# Substitutions in a minibinder against an acyl dehydratase

The target was an acyl dehydratase from Alphaproteobacteria. Its binding site comprised an exposed strand edge, a neighboring, largely hydrophobic surface formed by helices and strands, and a loop region bearing serines and arginines.

Target sequence: MTGLLYLEDLTVGRRFESPERQLDADAIIAFASEFDPQPFHTDPAAAEGTFFQGLAASGWHTAAFTMRLLVGSLPIAGGLIGAGAEISWPRPTRPGDRLRVVSTVQDVIPSRSRPDRGQIVLLSETLNQNDEIAQRLVSRMVVPRRET

Starting minibinder, 71 residues: SFDFEKFFSKFSKKQLEQFEKASFKFKGNPSGENGSTKFEFDDDFENSDVFFSMSELMMMMFAMAQMMQNR

Computed backbone of the complex, before any changes:
């Protein structure tokens, strides 16, 4: 597939998959130390006694990591322009996890007032090496139509 | 630590106006396992000619979650 995708190219059920990228302990600790410095994201020993039962990436680190994977796998014209999102983390991300994201178009909503664009609803599931979901993201994105 | 003032300073007045009208909903720990976070713009957002990248939107959700946890 080459070229950028416009609203007309995005049909319900269309699926995109990123390559895998690995996330290691030093990156997990570095991110959390700056942005989410809870003990279970920064200190492996302290993390053992928590709900996480070991070091885990901040959910927001998994989100940022996923955004990089999405940018590389969604060649949407105009870039990834957000109109809404719901995000959840059913399972922690662990040091050494190899993550990929699978995105599926859930809905396509032509704009009634703006003929040059519409929105899509996209389900993006970030999967580890065991095909377990580490993050679920339902996003609403603004997508241009092709010019005529 | 995250610099909220610097982050928000990059947005236009119109962008901040849309952000102020937006809805944030949190369930469980918004930064942790088993939590969820939902962000929705107001019904008139589509007609506003205001845009956010998905990265900007995600960072707004992060910032709001952090502000709600920190007093």
């Amino acid at each position: 597939m080459t070229g950028l995708l416009y609203l007309e190219d995005l049909t319900v059920g269309r699926r995109f998959e990123s390559p895998e990228r690995q996330l290691d302990a030093d990156a997990i600790i570095a991110f959390a130390s700056e942005f989410d410095p809870q003990p279970f994201h920064t200190d492996p020993a302290a993390a053992e006694g928590t709900f996480f039962q070991g070091l885990a990436a901040s959910g927001w680190h998994t989100a940022a990591f996923t955004m990089r994977l999405l940018v590389g796998s969604l060649p949407i014209a105009g870039g990834l322009i957000g109109a809404g999102a719901e995000i959840s983390w059913p399972r922690p991300t662990r040091p050494g996890d190899r993550l990929r994201v699978v995105s599926t178009v859930q809905d396509v909503i032509p704009s009634r007032s703006r003929p040059d664009r519409g929105q899509i609803v996209l389900l993006s599931e970030t999967l580890n090496q065991n095909d377990e979901i580490a993050q679920r993201l339902v996003s609403r994105m603004v997508v241009p139509r092709r010019e005529t | 630590s995250f610099d909220f003032e610097k982050f928000f300073s990059k947005f236009s007045k119109k962008q901040l106006e849309q952000f102020e009208k937006a809805s944030f909903k949190f369930k469980g720990n918004p930064s942790g396992e088993n939590g969820s976070t939902k962000f929705e713009f107001d019904d008139d957002f589509e007609n506003s000619d205001v845009f956010f990248s998905m990265s900007e939107l995600m960072m707004m959700m992060f910032a709001m979650a952090q502000m709600m946890q920190n007093r």

The binder paired a strand with target Ala85 and Ile87, laid a helix across target Trp60 and Met67, and reached target Arg114 and Arg117 with a loop. All structures and binding changes were computed, and none was confirmed by measurement. Each candidate carried substitutions in the binder only, made on the best design so far.

## Phe51 to Tyr and Met54 to Ser

Binder loop residue Phe51, which rested against target Ile81, became Tyr. Helical Met54, which lay among target Met67, Leu80, Gly82, Ser139 and Met141, became Ser. With both introduced, the predicted affinity fell.

Tyr51 hydrogen-bonded to target Arg117, while Ser54 reached only target Met67 and Leu80. An added hydrogen bond to the Leu80 backbone probably did not repay the lost hydrophobic packing, although neither substitution was tested alone.

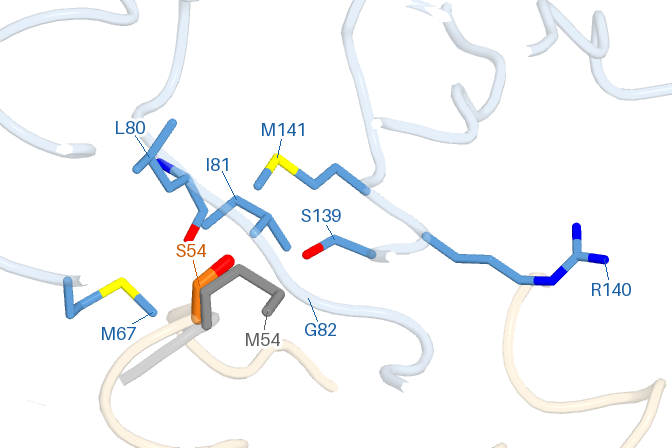
Binder Met54 (gray) to Ser (orange), with target residues including Met67, Leu80 and Met141 in blue. These views use one predicted model apiece and draw its polar contacts as dashes; the text follows the consensus of the predictions, so the two can differ.

## Phe39 to Thr

Phe39, in the binder strand, shared a backbone hydrogen bond with target Ala85. Changing it to Thr decreased the computed affinity.

The binder could no longer be placed reliably on the target. Threonine generally suits strands, so its short side chain may have been the difficulty, but no contacts were available to check this.

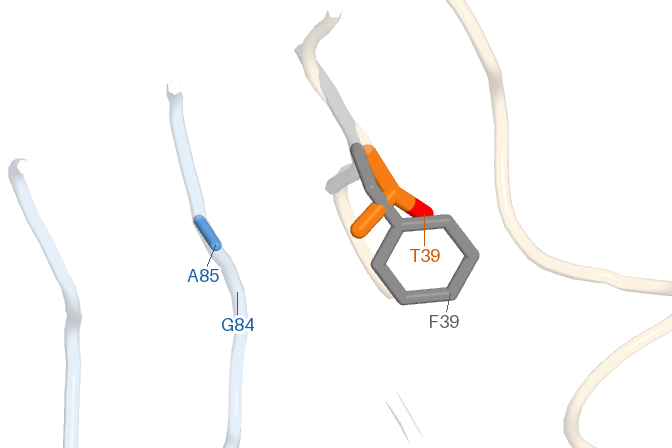
Binder Phe39 to Thr beside target Gly84 and Ala85.

## Glu33 to Phe, Phe41 to Leu and Phe62 to Leu

Binder loop residue Glu33, against target Phe52, became Phe. Leucine replaced both strand residue Phe41, on target Ala83, and helical Phe62, on target Phe35 and Trp60. The candidate was predicted to bind much like the starting design and was not retained.

Phe33 shifted to target Pro90. Both leucines kept their predecessors' partners, and Leu41 added a backbone hydrogen bond with target Ala83, suggesting that neither position strictly needed a ring.

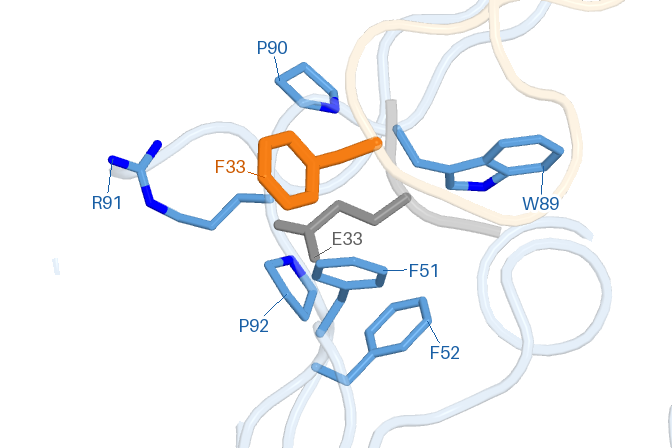
Binder Glu33 to Phe near target Phe52 and Pro90.

## Glu33 to Asp, Lys38 to Ser and Leu57 to Pro

Binder Glu33, on target Phe52, became Asp, and strand residue Lys38, on target Glu86, became Ser. Helical Leu57, covering target Gly82 through Gly84, became Pro. Affinity was estimated to be far lower than that of the best design so far.

No dependable arrangement of the complex emerged. Proline lacks the backbone hydrogen donor that a helix needs and was a plausible cause, though the other substitutions may have contributed.

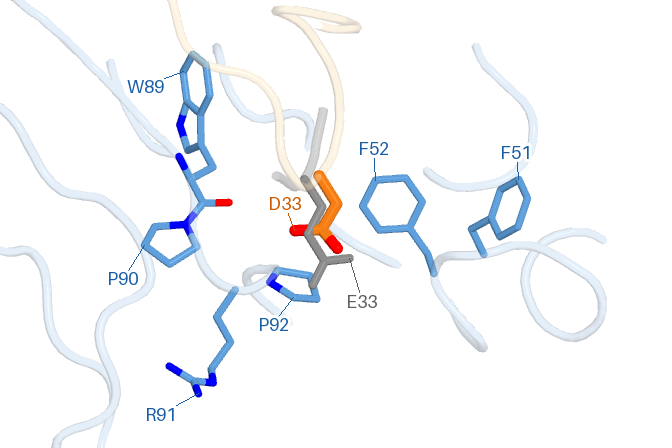
Binder Glu33 to Asp near target Phe52 and Trp89 through Pro92.

## Phe41 to Ile, Phe52 to Leu and Ser55 to Leu

Binder Phe41, on target Ala83, became Ile. Leucine replaced the binder's loop residue Phe52, backbone-bonded to target Gly82, and helical Ser55, which grazed target Met67. The modelled interaction suffered greatly.

The binder's position became uncertain, leaving no contacts from which to apportion the loss.

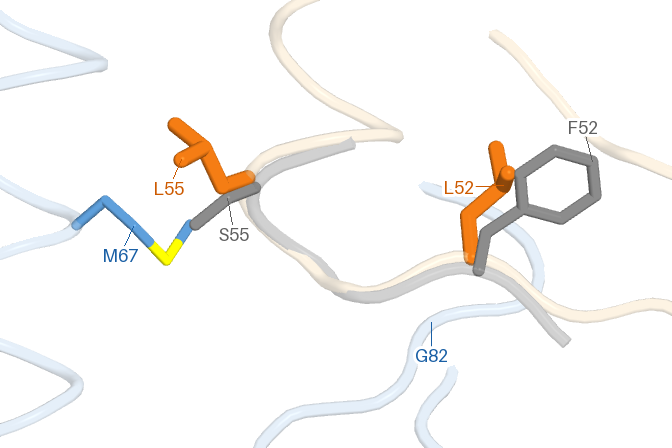
Binder Phe52 to Leu and Ser55 to Leu with target Met67 and Gly82.

## Phe39 to Met

Binder Phe39, paired through its backbone with target Ala85, was next changed to Met. This substitution boosted predicted binding and was carried forward.

Met39 made the same backbone hydrogen bond, so the contacts did not explain the gain. A long, flexible side chain may have fitted beside the target strand better than either a rigid ring or short, branched threonine.

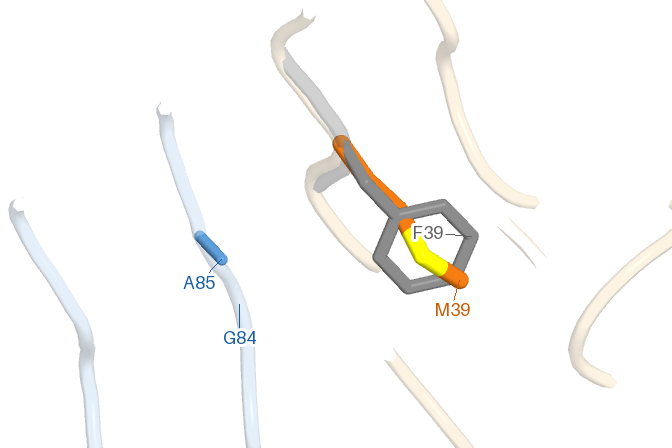
Binder Phe39 to Met beside target Gly84 and Ala85.

## Phe62 to Gln

Binder Phe62 sat against the rings of target Phe35 and Trp60. With Gln introduced there, the computed affinity held steady, and the candidate was set aside.

Gln62 still lay on target Trp60 and hydrogen-bonded to the backbone of target Phe35. The polar bond apparently offset the lost aromatic packing.

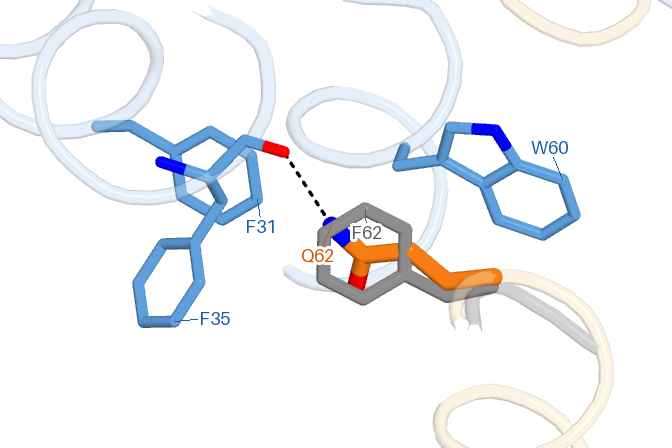
Binder Phe62 to Gln among target Phe31, Phe35 and Trp60.

## Ser1 to Thr and Ser31 to Thr

In the binder's loops, Ser1 had no stable target contact, and Ser31 only brushed target Asp36, Gln38, Gly59, Trp60 and Trp89. Changing both to Thr did not appreciably alter the predicted affinity, and neither was kept.

Thr1 grazed target Glu34, while Thr31 formed a backbone hydrogen bond with target Gly59 and leaned on target Trp60. These loop contacts may have been worth little more than the water they displaced.

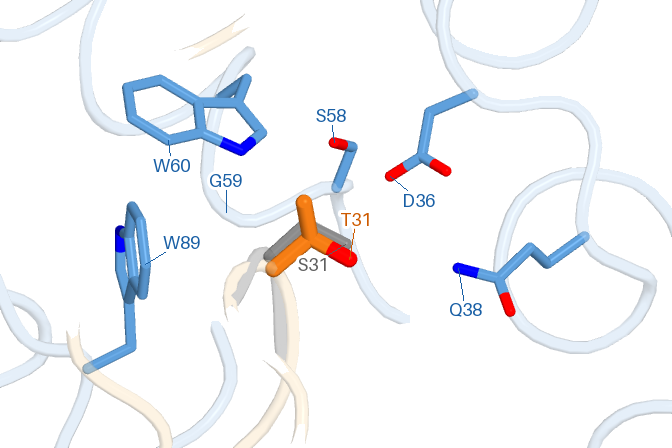
Binder Ser31 to Thr near target Gly59, Trp60 and Trp89.

## Lys38 to Arg, Asp49 to Glu and Phe51 to Met

Binder Lys38, on target Glu86, became Arg. In the binder loop, Asp49, salt-bridged to target Arg114, became Glu, and Phe51, on target Ile81, became Met. The candidate ended up a weaker binder in the prediction.

Arg38 and Met51 kept the same partners, but Glu49 made no lasting contact. The lost salt bridge was the likeliest cause, suggesting that side-chain length mattered here as well as charge.

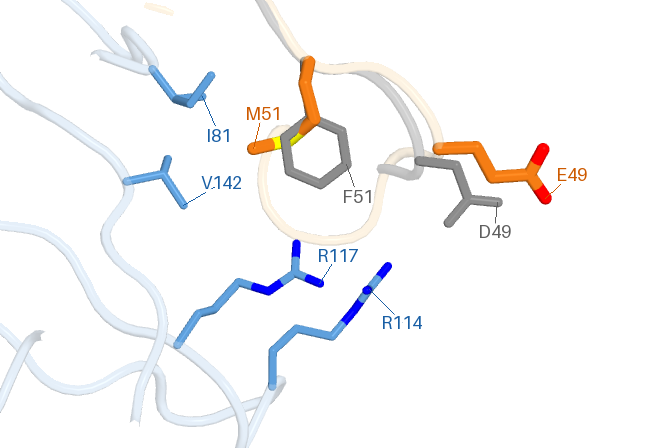
Binder Phe51 to Met and Asp49 to Glu with target Ile81, Arg114, Arg117 and Val142.

## Glu33 to Gln, Phe41 to Trp and Gln69 to His

Binder Glu33, on target Phe52, became Gln, and Phe41, on target Ala83, became Trp. Helical Gln69, in marginal contact with target Asp36 and Gln38, became His. The estimated affinity was lower than that of the best design so far.

Gln33 additionally reached target Pro92, Trp41 stayed on target Ala83, and His69 had no consistent partner. The contacts offered no clear explanation, although tryptophan may have been too bulky for the strand edge.

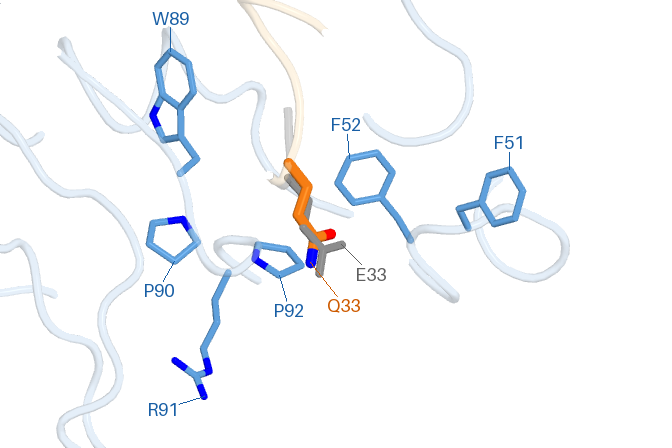
Binder Glu33 to Gln near target Phe52 and Pro92.

## Leu57 to Asn

Binder Leu57, lying over target Gly82, Ala83 and Gly84, became Asn. The modelled interaction was essentially unaffected, and Leu was retained.

Asn57 touched target Gly82 and hydrogen-bonded to the backbone of target Ala83 and Gly84, while binder Met54 lost some packing. Such small target residues leave their backbone accessible, which probably let an amide of similar size stand in for leucine.

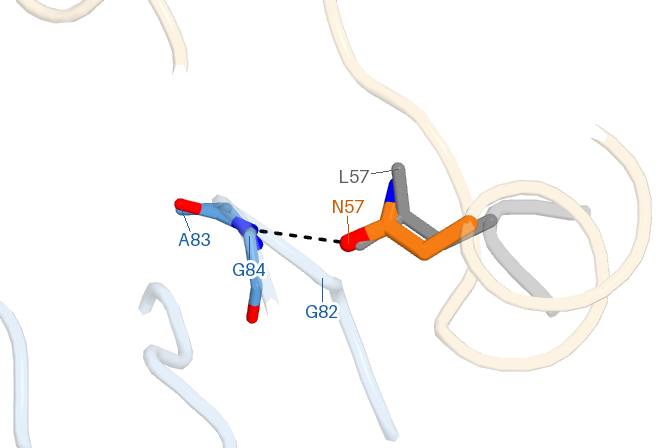
Binder Leu57 to Asn over target Gly82, Ala83 and Gly84.

## Lys38 to Gly, Phe41 to Trp and Glu46 to Arg

Binder Lys38, on target Glu86, became Gly, and Phe41, on target Ala83, became Trp. Helical Glu46, hydrogen-bonded to target Ser111, became Arg. With these introduced, the predicted affinity fell sharply.

No trustworthy complex was obtained. Glycine could have loosened the strand, tryptophan could have crowded it, and arginine could have been repelled by target Arg114 and Arg117, but these effects could not be separated.

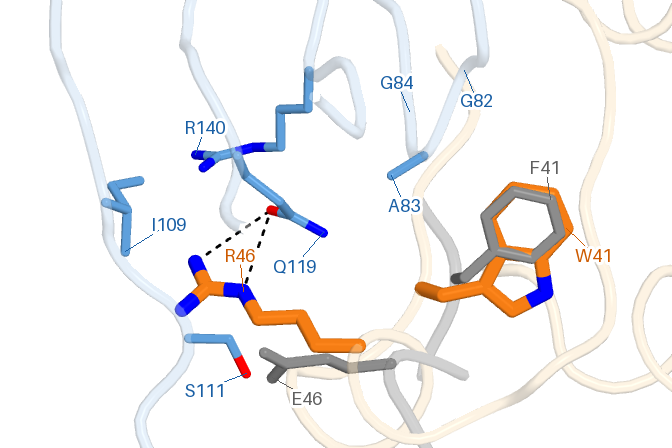
Binder Glu46 to Arg and Phe41 to Trp near target Ala83, Ser111, Gln119 and Arg140.

## Asn34 to Gly, Glu46 to Leu and Met54 to Leu

Binder loop residue Asn34, backbone-bonded to target Trp89, became Gly. Leucine replaced Glu46, bonded to target Ser111, and Met54, nestled between target Met67 and Met141. Together the changes decreased the computed affinity.

Gly34 kept its backbone bond, whereas Leu46 only skimmed target Ala83 and Gln119. Leu54 lost target Gly82 and Met141, and binder Met58 lost target Met67. Like serine, leucine may have lacked methionine's reach at position 54, though the other substitutions could have shared responsibility.

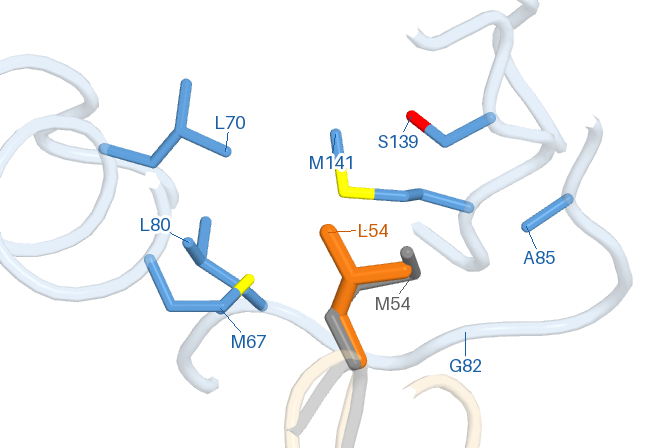
Binder Met54 to Leu among target Met67, Leu80, Ser139 and Met141.

## Glu33 to Leu and Leu57 to Tyr

Binder Glu33, on target Phe52, became Leu, and Leu57, over target Gly82 through Gly84, became Tyr. The result was expected to be a far weaker binder.

Leu33 added contact with target Arg91, while Tyr57 reached target Ala85 and hydrogen-bonded to the backbone of target Gly84. These gains did not account for the loss. Since Asn had been tolerated at position 57, the larger ring may have strained the helix's close approach.

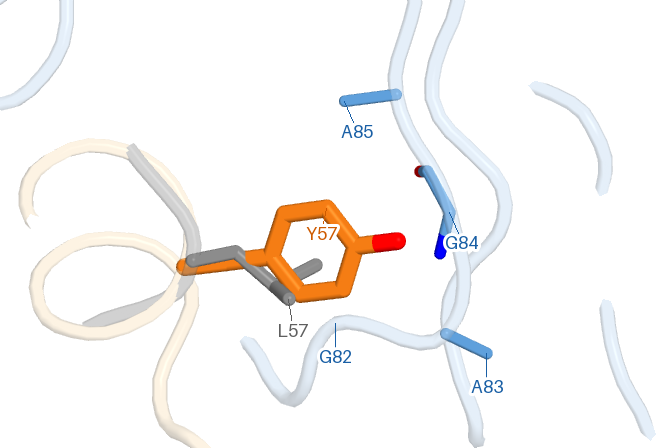
Binder Leu57 to Tyr over target Gly82 through Ala85.

## Glu33 to Pro and Phe45 to Tyr

Binder Glu33, on target Phe52, became Pro, and helical Phe45, on target Ala83, became Tyr. Affinity was estimated to be higher than that of the best design so far, and both substitutions were carried forward.

Pro33 remained on target Phe52. Tyr45 hydrogen-bonded to the backbone of target Gly82 and contacted target Ala83 and Val142. Nearby, binder Glu40 gained a salt bridge with target Arg140, and binder Phe41 and Glu46 gained backbone hydrogen bonds with target Ala83 and Arg117, respectively. The new hydroxyl may have anchored this region while proline stiffened its loop, but neither effect was isolated.

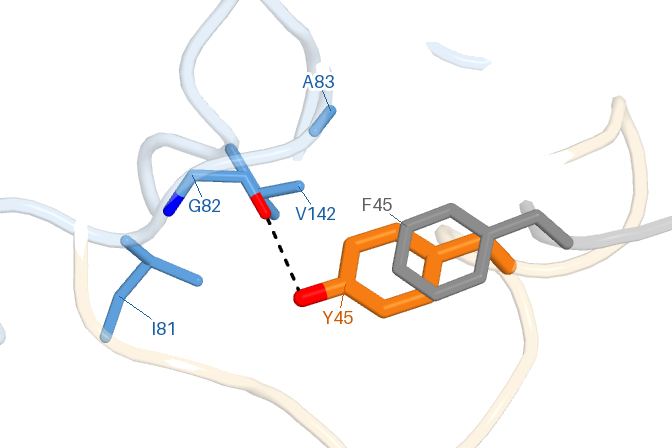
Binder Phe45 to Tyr beside target Ile81, Gly82, Ala83 and Val142.

## Asn29 to Asp

Binder loop residue Asn29, which had no persistent target contact, became Asp. This left predicted binding about the same and was not adopted.

Asp29 likewise found no partner, so its charge was probably too remote to matter.

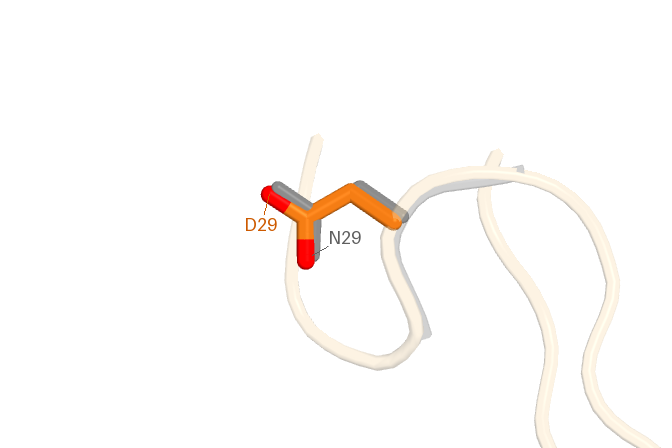
Binder Asn29 to Asp, with no target residue close enough to be drawn.

## Phe2 to Tyr, Glu46 to Leu and Phe62 to Gln

Binder loop residue Phe2, on target Phe35, became Tyr. Glu46, by then hydrogen-bonded to target Ser111, Gln119 and Arg117, became Leu, and Phe62, on target Phe35 and Trp60, became Gln. The combination boosted predicted binding and was kept.

Tyr2 lay against target Glu34 and Phe35 and formed a backbone hydrogen bond with the former. Leu46 retained the backbone bond to target Arg117 and rested on target Gln119. Gln62 again bonded to the backbone of target Phe35, while some packing elsewhere lapsed. Gln62 alone had been neutral and Leu46 had appeared in a poorer candidate, so the gain may have come from Tyr2, the combination or the altered background.

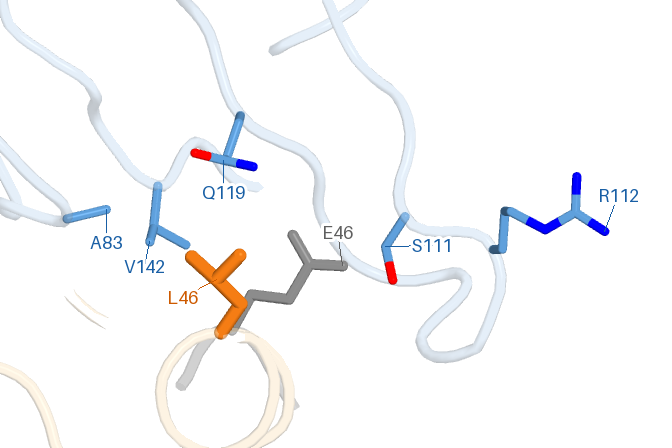
Binder Glu46 to Leu near target Ala83, Ser111 and Gln119.

## The final design and what the predictions favored

The last candidate was the best overall and was predicted to bind far better than the start. It carried Phe2 to Tyr, Glu33 to Pro, Phe39 to Met, Phe45 to Tyr, Glu46 to Leu and Phe62 to Gln.

Final sequence: SYDFEKFFSKFSKKQLEQFEKASFKFKGNPSGPNGSTKMEFDDDYLNSDVFFSMSELMMMMQAMAQMMQNR

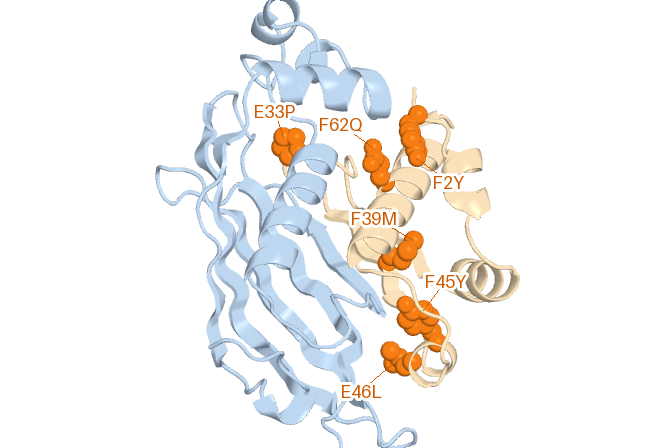
The final complex, with the target in pale blue, the binder in pale orange and side chains differing from the start as orange spheres.

The predictions favored a binder strand whose positions 37, 39 and 41 paired with the backbone of target Ile87, Ala85 and Ala83. Met at binder position 39 was the only individually demonstrated improvement, and Phe or Leu appeared acceptable at 41. In the binder helix, the predictions favored a long, unbranched Met54 reaching target Met67 and Met141, and a medium-sized residue, Leu or Asn, at 57. Binder Met61 and Ala65 covered target Trp60, together with Phe, Leu or Gln at 62.

Around this core, the favored design offered binder Asp49 to target Arg114 and Arg117, and binder Glu40 to target Arg140. Binder Tyr45 at target Gly82 and binder Tyr2 at target Glu34 and Phe35 were favored only as parts of combinations, as were Pro33 and Leu46.

Within the binder, the predictions argued directly against Thr at 39. Less certainly, because these came with other substitutions, they argued against shortening Met54, lengthening Asp49, and placing Pro or Tyr at 57, Trp or Ile at 41, Gly or Ser at 38, or Arg at 46.